Target, a PRD domain-containing protein from Streptobacillus (possibly a single domain of it): MENLKMRVDILKQAGVIDENISSNVLKVIDMFKDKYNISLNEENGSMLVTHLTMMLKRMRDGESINPLESEELEELKTFTVYENAKDIYSKIEESINQKIDENEHGFMMTHLVTLLGGN

Starting binder, a 123-residue nanobody: QVQLVESGGGLVQAGGSLRLSCAASGSISSTNIMGWYRQAPGKERELVAAITRGGTAVYADSVKGRFTISRDNAKNTVYLQMNSLKPEDTAVYYCNFLNYRKSGTPNAILEYWGKGTPVTVSS

In silico complex, binder last:
Amino acid sequence: MENLKMRVDILKQAGVIDENISSNVLKVIDMFKDKYNISLNEENGSMLVTHLTMMLKRMRDGESINPLESEELEELKTFTVYENAKDIYSKIEESINQKIDENEHGFMMTHLVTLLGGN
Amino acid sequence: QVQLVESGGGLVQAGGSLRLSCAASGSISSTNIMGWYRQAPGKERELVAAITRGGTAVYADSVKGRFTISRDNAKNTVYLQMNSLKPEDTAVYYCNFLNYRKSGTPNAILEYWGKGTPVTVSS
Repeated sequence: MENLKMRVDILKQAGVIDENISSNVLKVIDMFKDKYNISLNEENGSMLVTHLTMMLKRMRDGESINPLESEELEELKTFTVYENAKDIYSKIEESINQKIDENEHGFMMTHLVTLLGGN
Repeated sequence: QVQLVESGGGLVQAGGSLRLSCAASGSISSTNIMGWYRQAPGKERELVAAITRGGTAVYADSVKGRFTISRDNAKNTVYLQMNSLKPEDTAVYYCNFLNYRKSGTPNAILEYWGKGTPVTVSS
């Protein structure tokens, strides 16, 4: 957890993200521990935290990406942990106090399913 | 793709010094972060230090005041000066490179790792 918080700090110091994005990423890291007893570290969480950080930057800047292909999204729904990932997705939106853009949904869900062992 | 080549590891007595180097080549963006991680046997890999192109650095608490990270932007090379080495600094040290890309893709930051350079600090 300390290593991921340092990663977020260096991205802020580099000017990649601002204080608001940094604060929201730290809230989500804490939410994983507080609500799901999941301690994010470099091994299980570096990719998720990096994606979350850049997603928030895109949303701040009004930037759009092409969404995950519908076939890939439907495949994702076949994982047993998918419903758990949906719950976490909602808790992320609560933690950052904003809705995640529709085009970001599938990529964020992919990271959450991966975290929960849905490889 | 970015390739990383590390050097400078070895065996040193406690209290001694070593300097690690890591040269990056390939598709290097204008915004990137270079750094060093280490992993001791049986432990998780941990961030040691990282530095921006502008020279802003962060350090793990365990190395503050003893280690200094610096970089040569013209050579795309990062250095770690390790002074006052302790046996607990014994680890494999990995060069880390974060290559920030423009938006339009979900993978806006690409991460690259060196092969690692062993450092042994004897008591």

The site was largely helical. Target residues M6, I10, L11, A14, V16 and M54 offered a nonpolar surface, accompanied by the charged R7, K57 and R58 and the loop residues E42 and E63. Both chains are numbered sequentially, with no antibody scheme. All structures and outcomes here were computed rather than measured, so any effect on binding is a prediction.

In the starting model, the binder's I33 (CDR1) and T52, T56 and V58 (CDR2) covered the target helix from M6 to A14. Framework residues L47 and Y37 hydrogen-bonded to target N3 and R7, respectively. In CDR3, Y100 and I109 lay against target M54, E111 formed a salt bridge with target R7, and S103 hydrogen-bonded to target E63. Each trial was compared with the reference, meaning the best design up to that point.

## Trial 1: T56I and A108L

Combining T56I in CDR2 with A108L in CDR3 gave a variant that underperformed the starting design by a wide margin in silico. Binder T56 had rested against target Q13, while A108 only grazed target M54. The variant could not be placed confidently on the target, so its new contacts were unknown. Both substitutions added nonpolar bulk, and the first also removed a hydroxyl beside a polar residue. This trial could not separate their effects, and neither was kept.

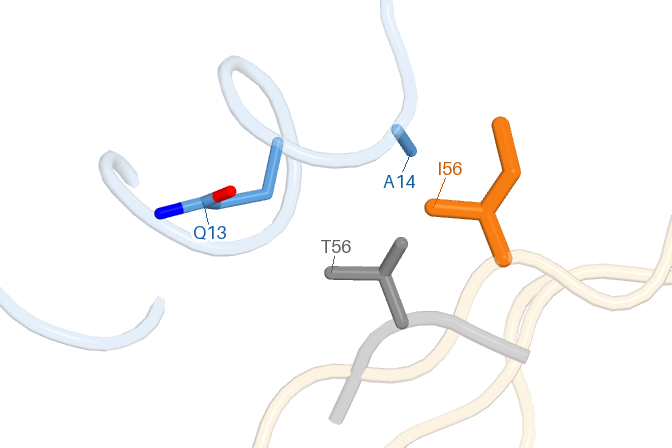
T56I near target Q13 and A14, with the old side chain gray, the new one orange and target residues blue. Only one of the repeated predictions is pictured each time, with dashes for its possible hydrogen bonds; the text counts only contacts that most of the models share.

## Trial 2: T52K and G104H

With T52K in CDR2 and G104H in CDR3, the binder fell far below the reference in silico. Binder T52 had packed against target I10 and A14, and G104 had lain at the fringe of target S64 and I65. No reliable pose emerged. A long, charged lysine is plausibly a poor fit for that nonpolar patch, but replacing glycine may also have restricted the CDR3 backbone. Either could have been responsible, and both were dropped.

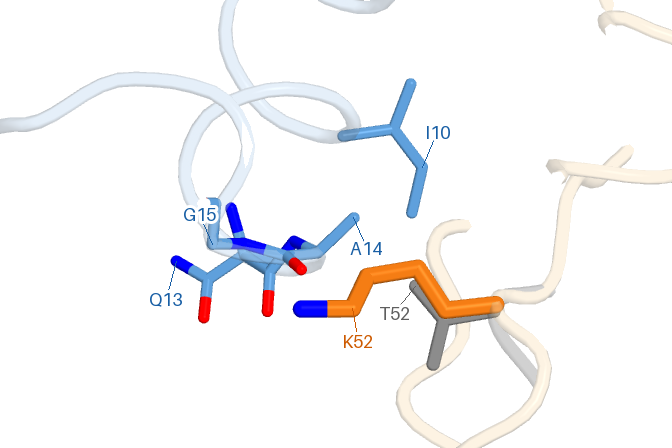
T52K near target I10, Q13, A14 and G15, with the variant laid onto the earlier design's pose.

## Trial 3: A108L

On its own, A108L also underperformed heavily in silico. The binder's alanine had made only marginal contact with target M54, and the leucine variant had no dependable pose. Leucine beside methionine sounds favorable, but a light contact need not mean spare room, and the larger side chain may have crowded the loop. Since A108L alone sufficed for a large loss, the effect of T56I in trial 1 remained unknown. Alanine stayed.

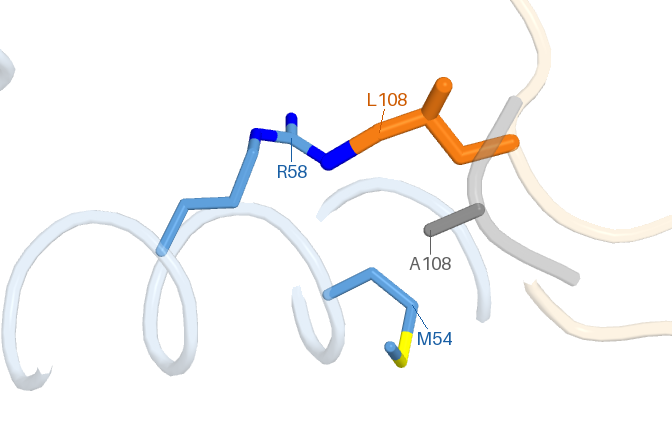
A108L beside target M54 and R58.

## Trial 4: N107S

The CDR3 substitution N107S left the binder far behind the reference in silico. Binder N107 had no consistent contact with the target, yet shortening it to serine removed any confident placement of the complex. The contacts did not explain this, although an effect on the loop's own shape was possible. The starting design remained the reference.

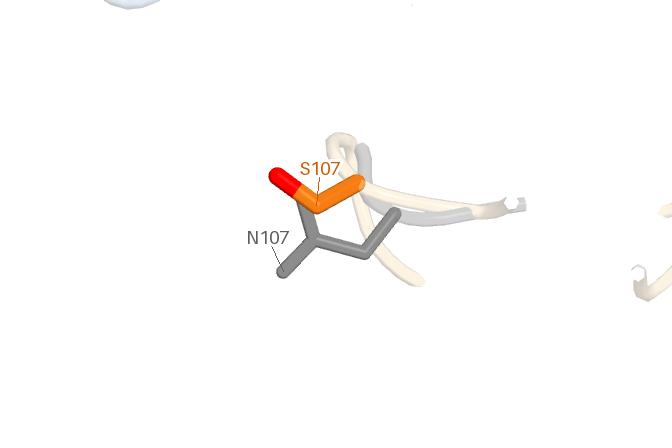
N107S, with no target residue close enough to be drawn.

## Trial 5: Y59F

Y59F, in CDR2, performed about level with the reference in silico. Tyrosine and phenylalanine both just brushed target M6. The substitution removed only the ring hydroxyl, which apparently contributed little to the modelled interface. With nothing gained, it was not carried forward.

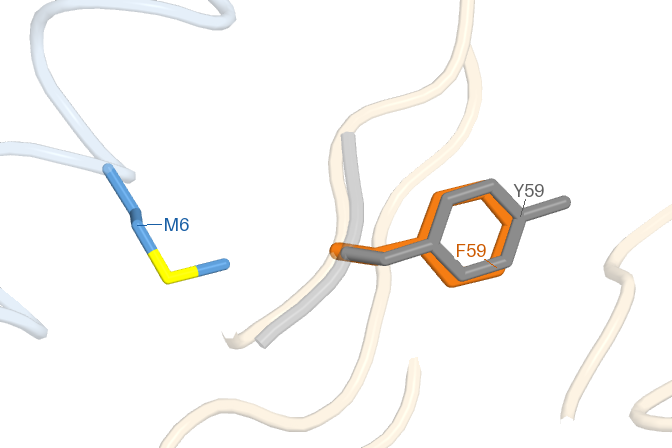
Y59F beside target M6.

## Trial 6: P106A and N107S

Paired in CDR3, P106A and N107S strongly outperformed the reference in silico. Binder P106 had packed against target F107, whereas A106 lay against target R58. Position 107 of the binder, previously disengaged, now made backbone hydrogen bonds to target R58 and E63, and its serine also hydrogen-bonded to E63. Binder K102 gained a salt bridge with E63, while binder T105 lost its backbone hydrogen bond to R58.

These changes suggested that the loop had settled differently. Proline restricts the backbone, so removing it may have let serine reach a place where a short hydrogen-bond donor suited the target's carboxylate. N107S alone had done badly, and P106A was not tested alone, so the credit belonged to the pair. This variant became the reference.

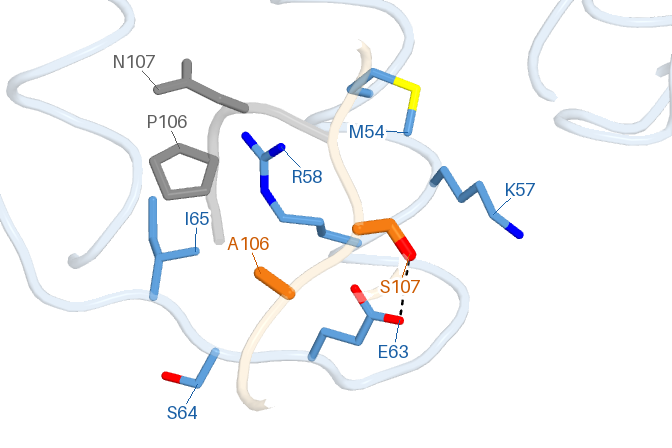
P106A and N107S near target K57, R58, E63 and I65, with the old binder laid onto the new pose.

## Trial 7: A50L and A106Q

A50L in CDR2, together with A106Q in CDR3, underperformed the new reference in silico. Binder A50 had scarcely reached target I10, and L50 packed against it. At binder position 106, alanine's contact with target R58 gave way to glutamine's contact with target I65. Extra nonpolar packing therefore did not guarantee a better prediction. Leucine may have crowded the helix, or the polar amide may have suited I65 poorly, but the two were not separated. Neither was retained.

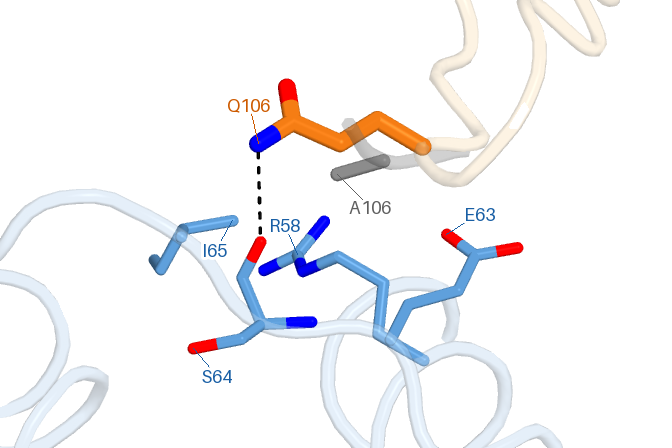
A106Q among target R58, E63, S64 and I65.

## Trial 8: T31L and E111Q

A steep drop in silico followed T31L in CDR1 and E111Q in CDR3. Binder T31 had been only lightly in touch with target A14 and V16, while E111 held the salt bridge with target R7. The variant yielded no trustworthy pose. Glutamine resembles glutamate in size but lacks its charge, so losing the ion pair was a reasonable explanation, though T31L could have contributed. The reference was unchanged.

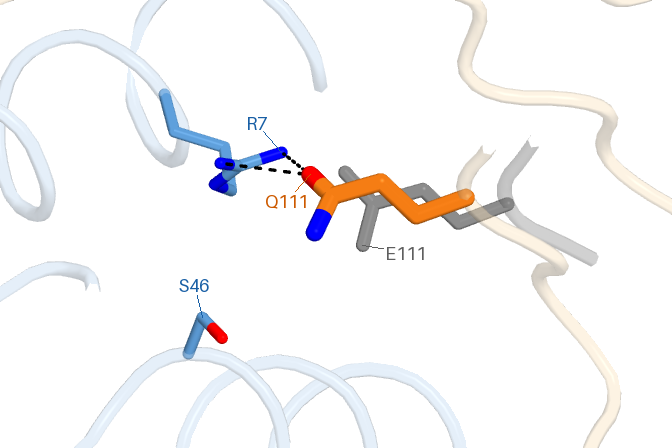
E111Q near target R7 and S46.

## Trial 9: S107M

The single substitution S107M greatly underperformed in silico. Binder S107 had tied the loop to target R58 and E63 through hydrogen bonds, and with methionine the complex could no longer be modelled confidently. Methionine has no hydroxyl to offer E63, and its length may also have kept the backbone from approaching closely. In this version of the loop, a small polar residue appeared to matter, and serine was kept.

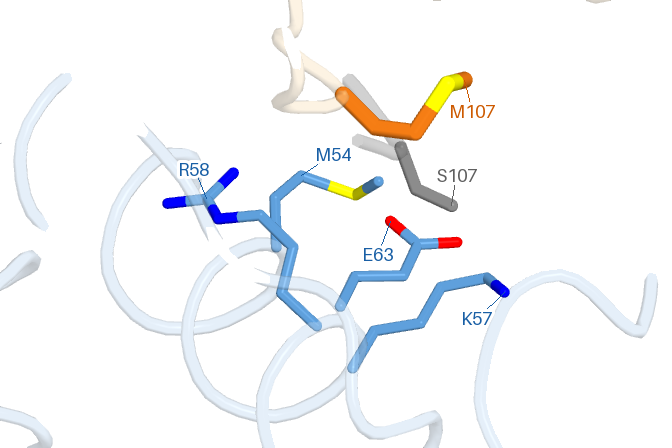
S107M near target M54, K57, R58 and E63.

## Trial 10: L98D and I109R

Introducing L98D and I109R into CDR3 put the variant far below the reference in silico. Binder L98 had skimmed target R7 and L11, and I109 had nestled against target L11, T50 and M54. No convincing pose was found. Both substitutions replaced a hydrocarbon side chain with a charge, which is costly to bury without a partner. Arginine seemed especially ill-suited to the mostly nonpolar surroundings of I109, but its share of the loss was not isolated. Both were discarded.

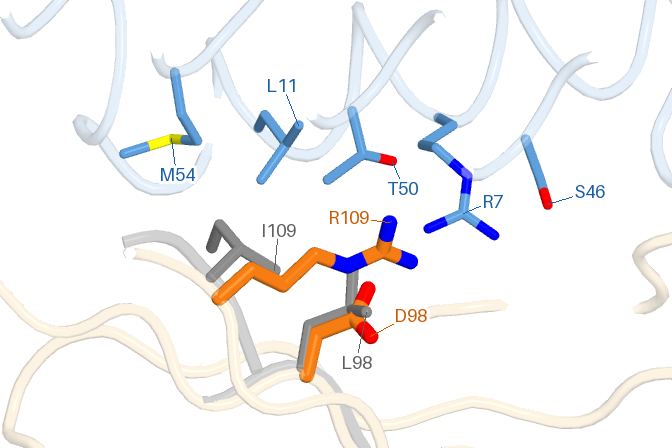
I109R and L98D near target R7, L11, T50 and M54, with the variant laid onto the earlier design's pose.

## Trial 11: T105G

T105G, in CDR3, outperformed the reference in silico. Binder T105 had only glancing contacts with target E63 and S64, and glycine kept just a faint one with E63. No new contact accounted for the gain. Glycine can adopt backbone angles that are difficult for threonine, so it may have eased the turn leading into S107. The substitution joined P106A and N107S in the reference.

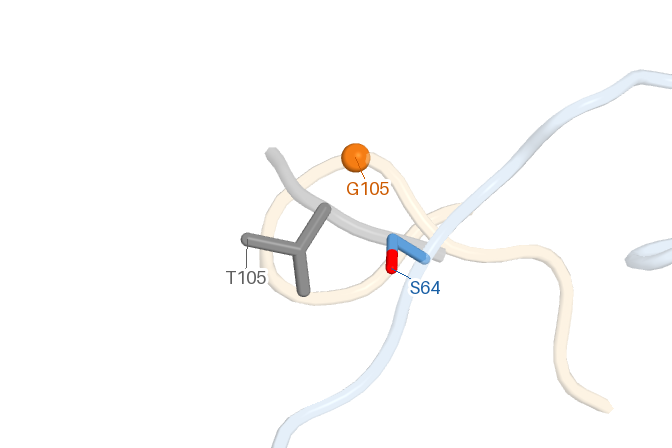
T105G beside target S64.

## Trial 12: I33Y

In CDR1, I33Y underperformed by a large margin in silico. Binder I33 had fitted against target I10, L11 and A14, and the tyrosine variant had no credible pose. This wholly aliphatic patch probably had too little room for a long aromatic side chain, and it offered no obvious partner for a hydroxyl. Isoleucine remained in place.

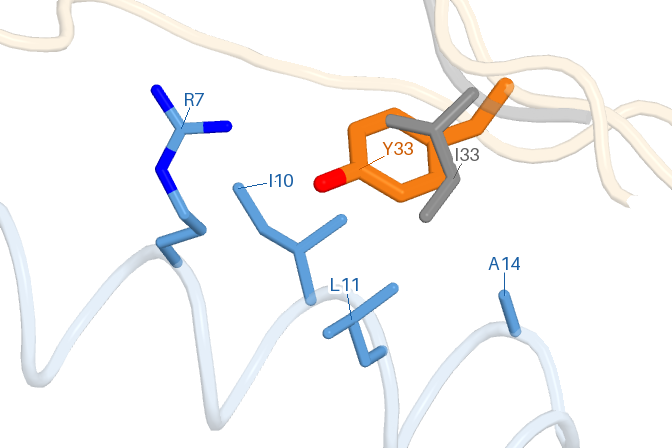
I33Y near target R7, I10, L11 and A14.

## Trial 13: A106P

Restoring the original proline with A106P made the binder perform far worse than the reference in silico. Binder A106 now had only slight contacts with target R58, E63, S64 and I65, so little direct packing was at stake, yet the variant could not be positioned with confidence. As in trial 4, proline followed by serine fared badly. This supported the inference that proline opposed the backbone shape S107 needed. Alanine was retained.

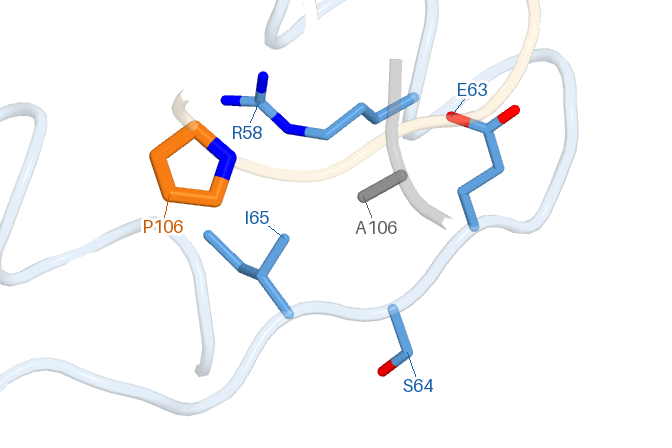
A106P near target R58, E63, S64 and I65, with the variant laid onto the earlier design's pose.

## Trial 14: A106P and S107Y

The combination of A106P and S107Y sharply underperformed in silico. Binder P106 packed against target I65, where alanine had made only light contact. Binder S107 had packed against target K57 and hydrogen-bonded to R58 and E63, but Y107 made no lasting contact, and the salt bridge from binder K102 to E63 disappeared. Binder Y100 gained a hydrogen bond to K57, and G105 a backbone hydrogen bond to R58.

The loop thus resembled its starting arrangement, and the recovered bonds apparently did not replace the network around E63. The role of tyrosine could not be separated from that of proline, and neither was kept.

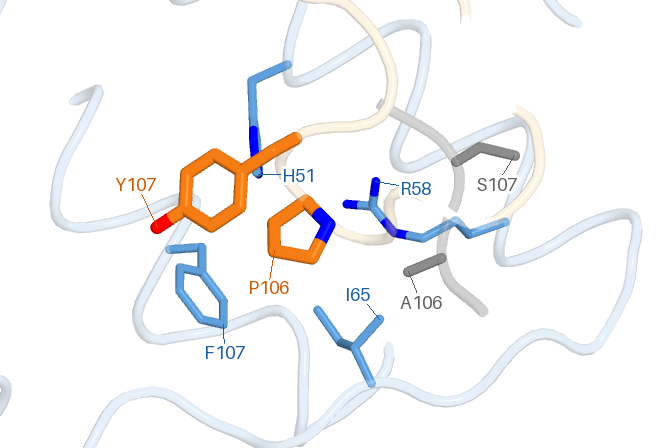
S107Y and A106P near target H51, R58, I65 and F107, with the old binder laid onto the new pose.

## Trial 15: A106I

A106I roughly matched the reference in silico. Isoleucine packed against target E63 and I65, turning alanine's marginal contacts into fuller ones without a clear benefit. Binder position 106 could evidently accommodate a larger nonpolar residue, which suggested that the trouble with proline lay in its backbone constraint. The substitution was not adopted.

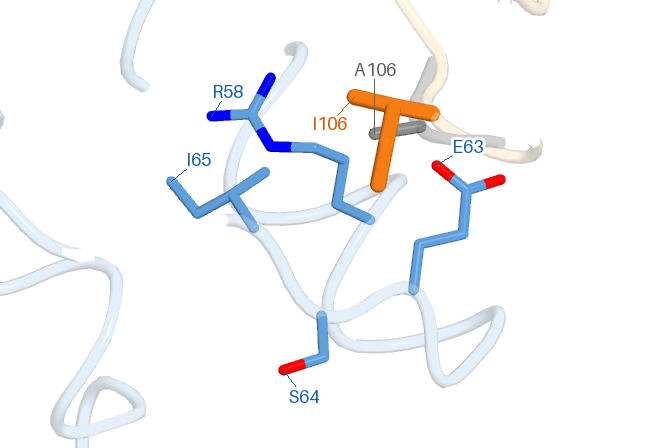
A106I among target R58, E63, S64 and I65.

## The final design

The best design overall came from trial 11 and carried T105G, P106A and N107S. It far outperformed the starting design in silico, and its interface was predicted with confidence.

Final sequence: QVQLVESGGGLVQAGGSLRLSCAASGSISSTNIMGWYRQAPGKERELVAAITRGGTAVYADSVKGRFTISRDNAKNTVYLQMNSLKPEDTAVYYCNFLNYRKSGGASAILEYWGKGTPVTVSS

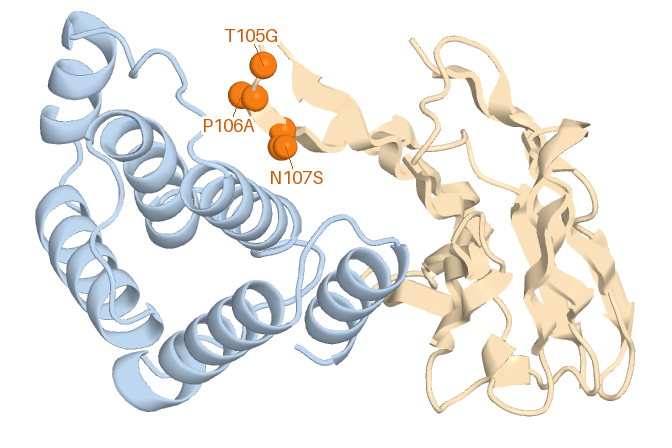
The whole final complex, with the target pale blue, the binder pale orange and the side chains that differ from the start as orange spheres.

## What the predictions favor

The predictions favored compact nonpolar side chains against the target's helices: binder I33 on I10, L11 and A14, and binder I109 on L11, T50 and M54. Binder T52 and V58 extended this packing, and the ring of Y100 covered target V16, M54 and K57. Around target R7, the model retained an acidic residue at binder position 111 and a hydrogen bond from Y37, while framework residues E44 and L47 bonded to target N41 and N3.

The gains came from CDR3 near target R58 and E63. There the predictions favored glycine at binder position 105, alanine or isoleucine at 106, and serine at 107, with K102 supplying a positive partner for E63.

Single substitutions argued against tyrosine at binder position 33, methionine at 107, leucine at 108, and proline directly before S107. Paired substitutions gave less certain warnings against charges at 52, 98 and 109 and against neutralizing E111. Overall, the predictions favored preserving the close nonpolar fit and leaving CDR3 free to bring its backbone and a small hydroxyl up to target E63.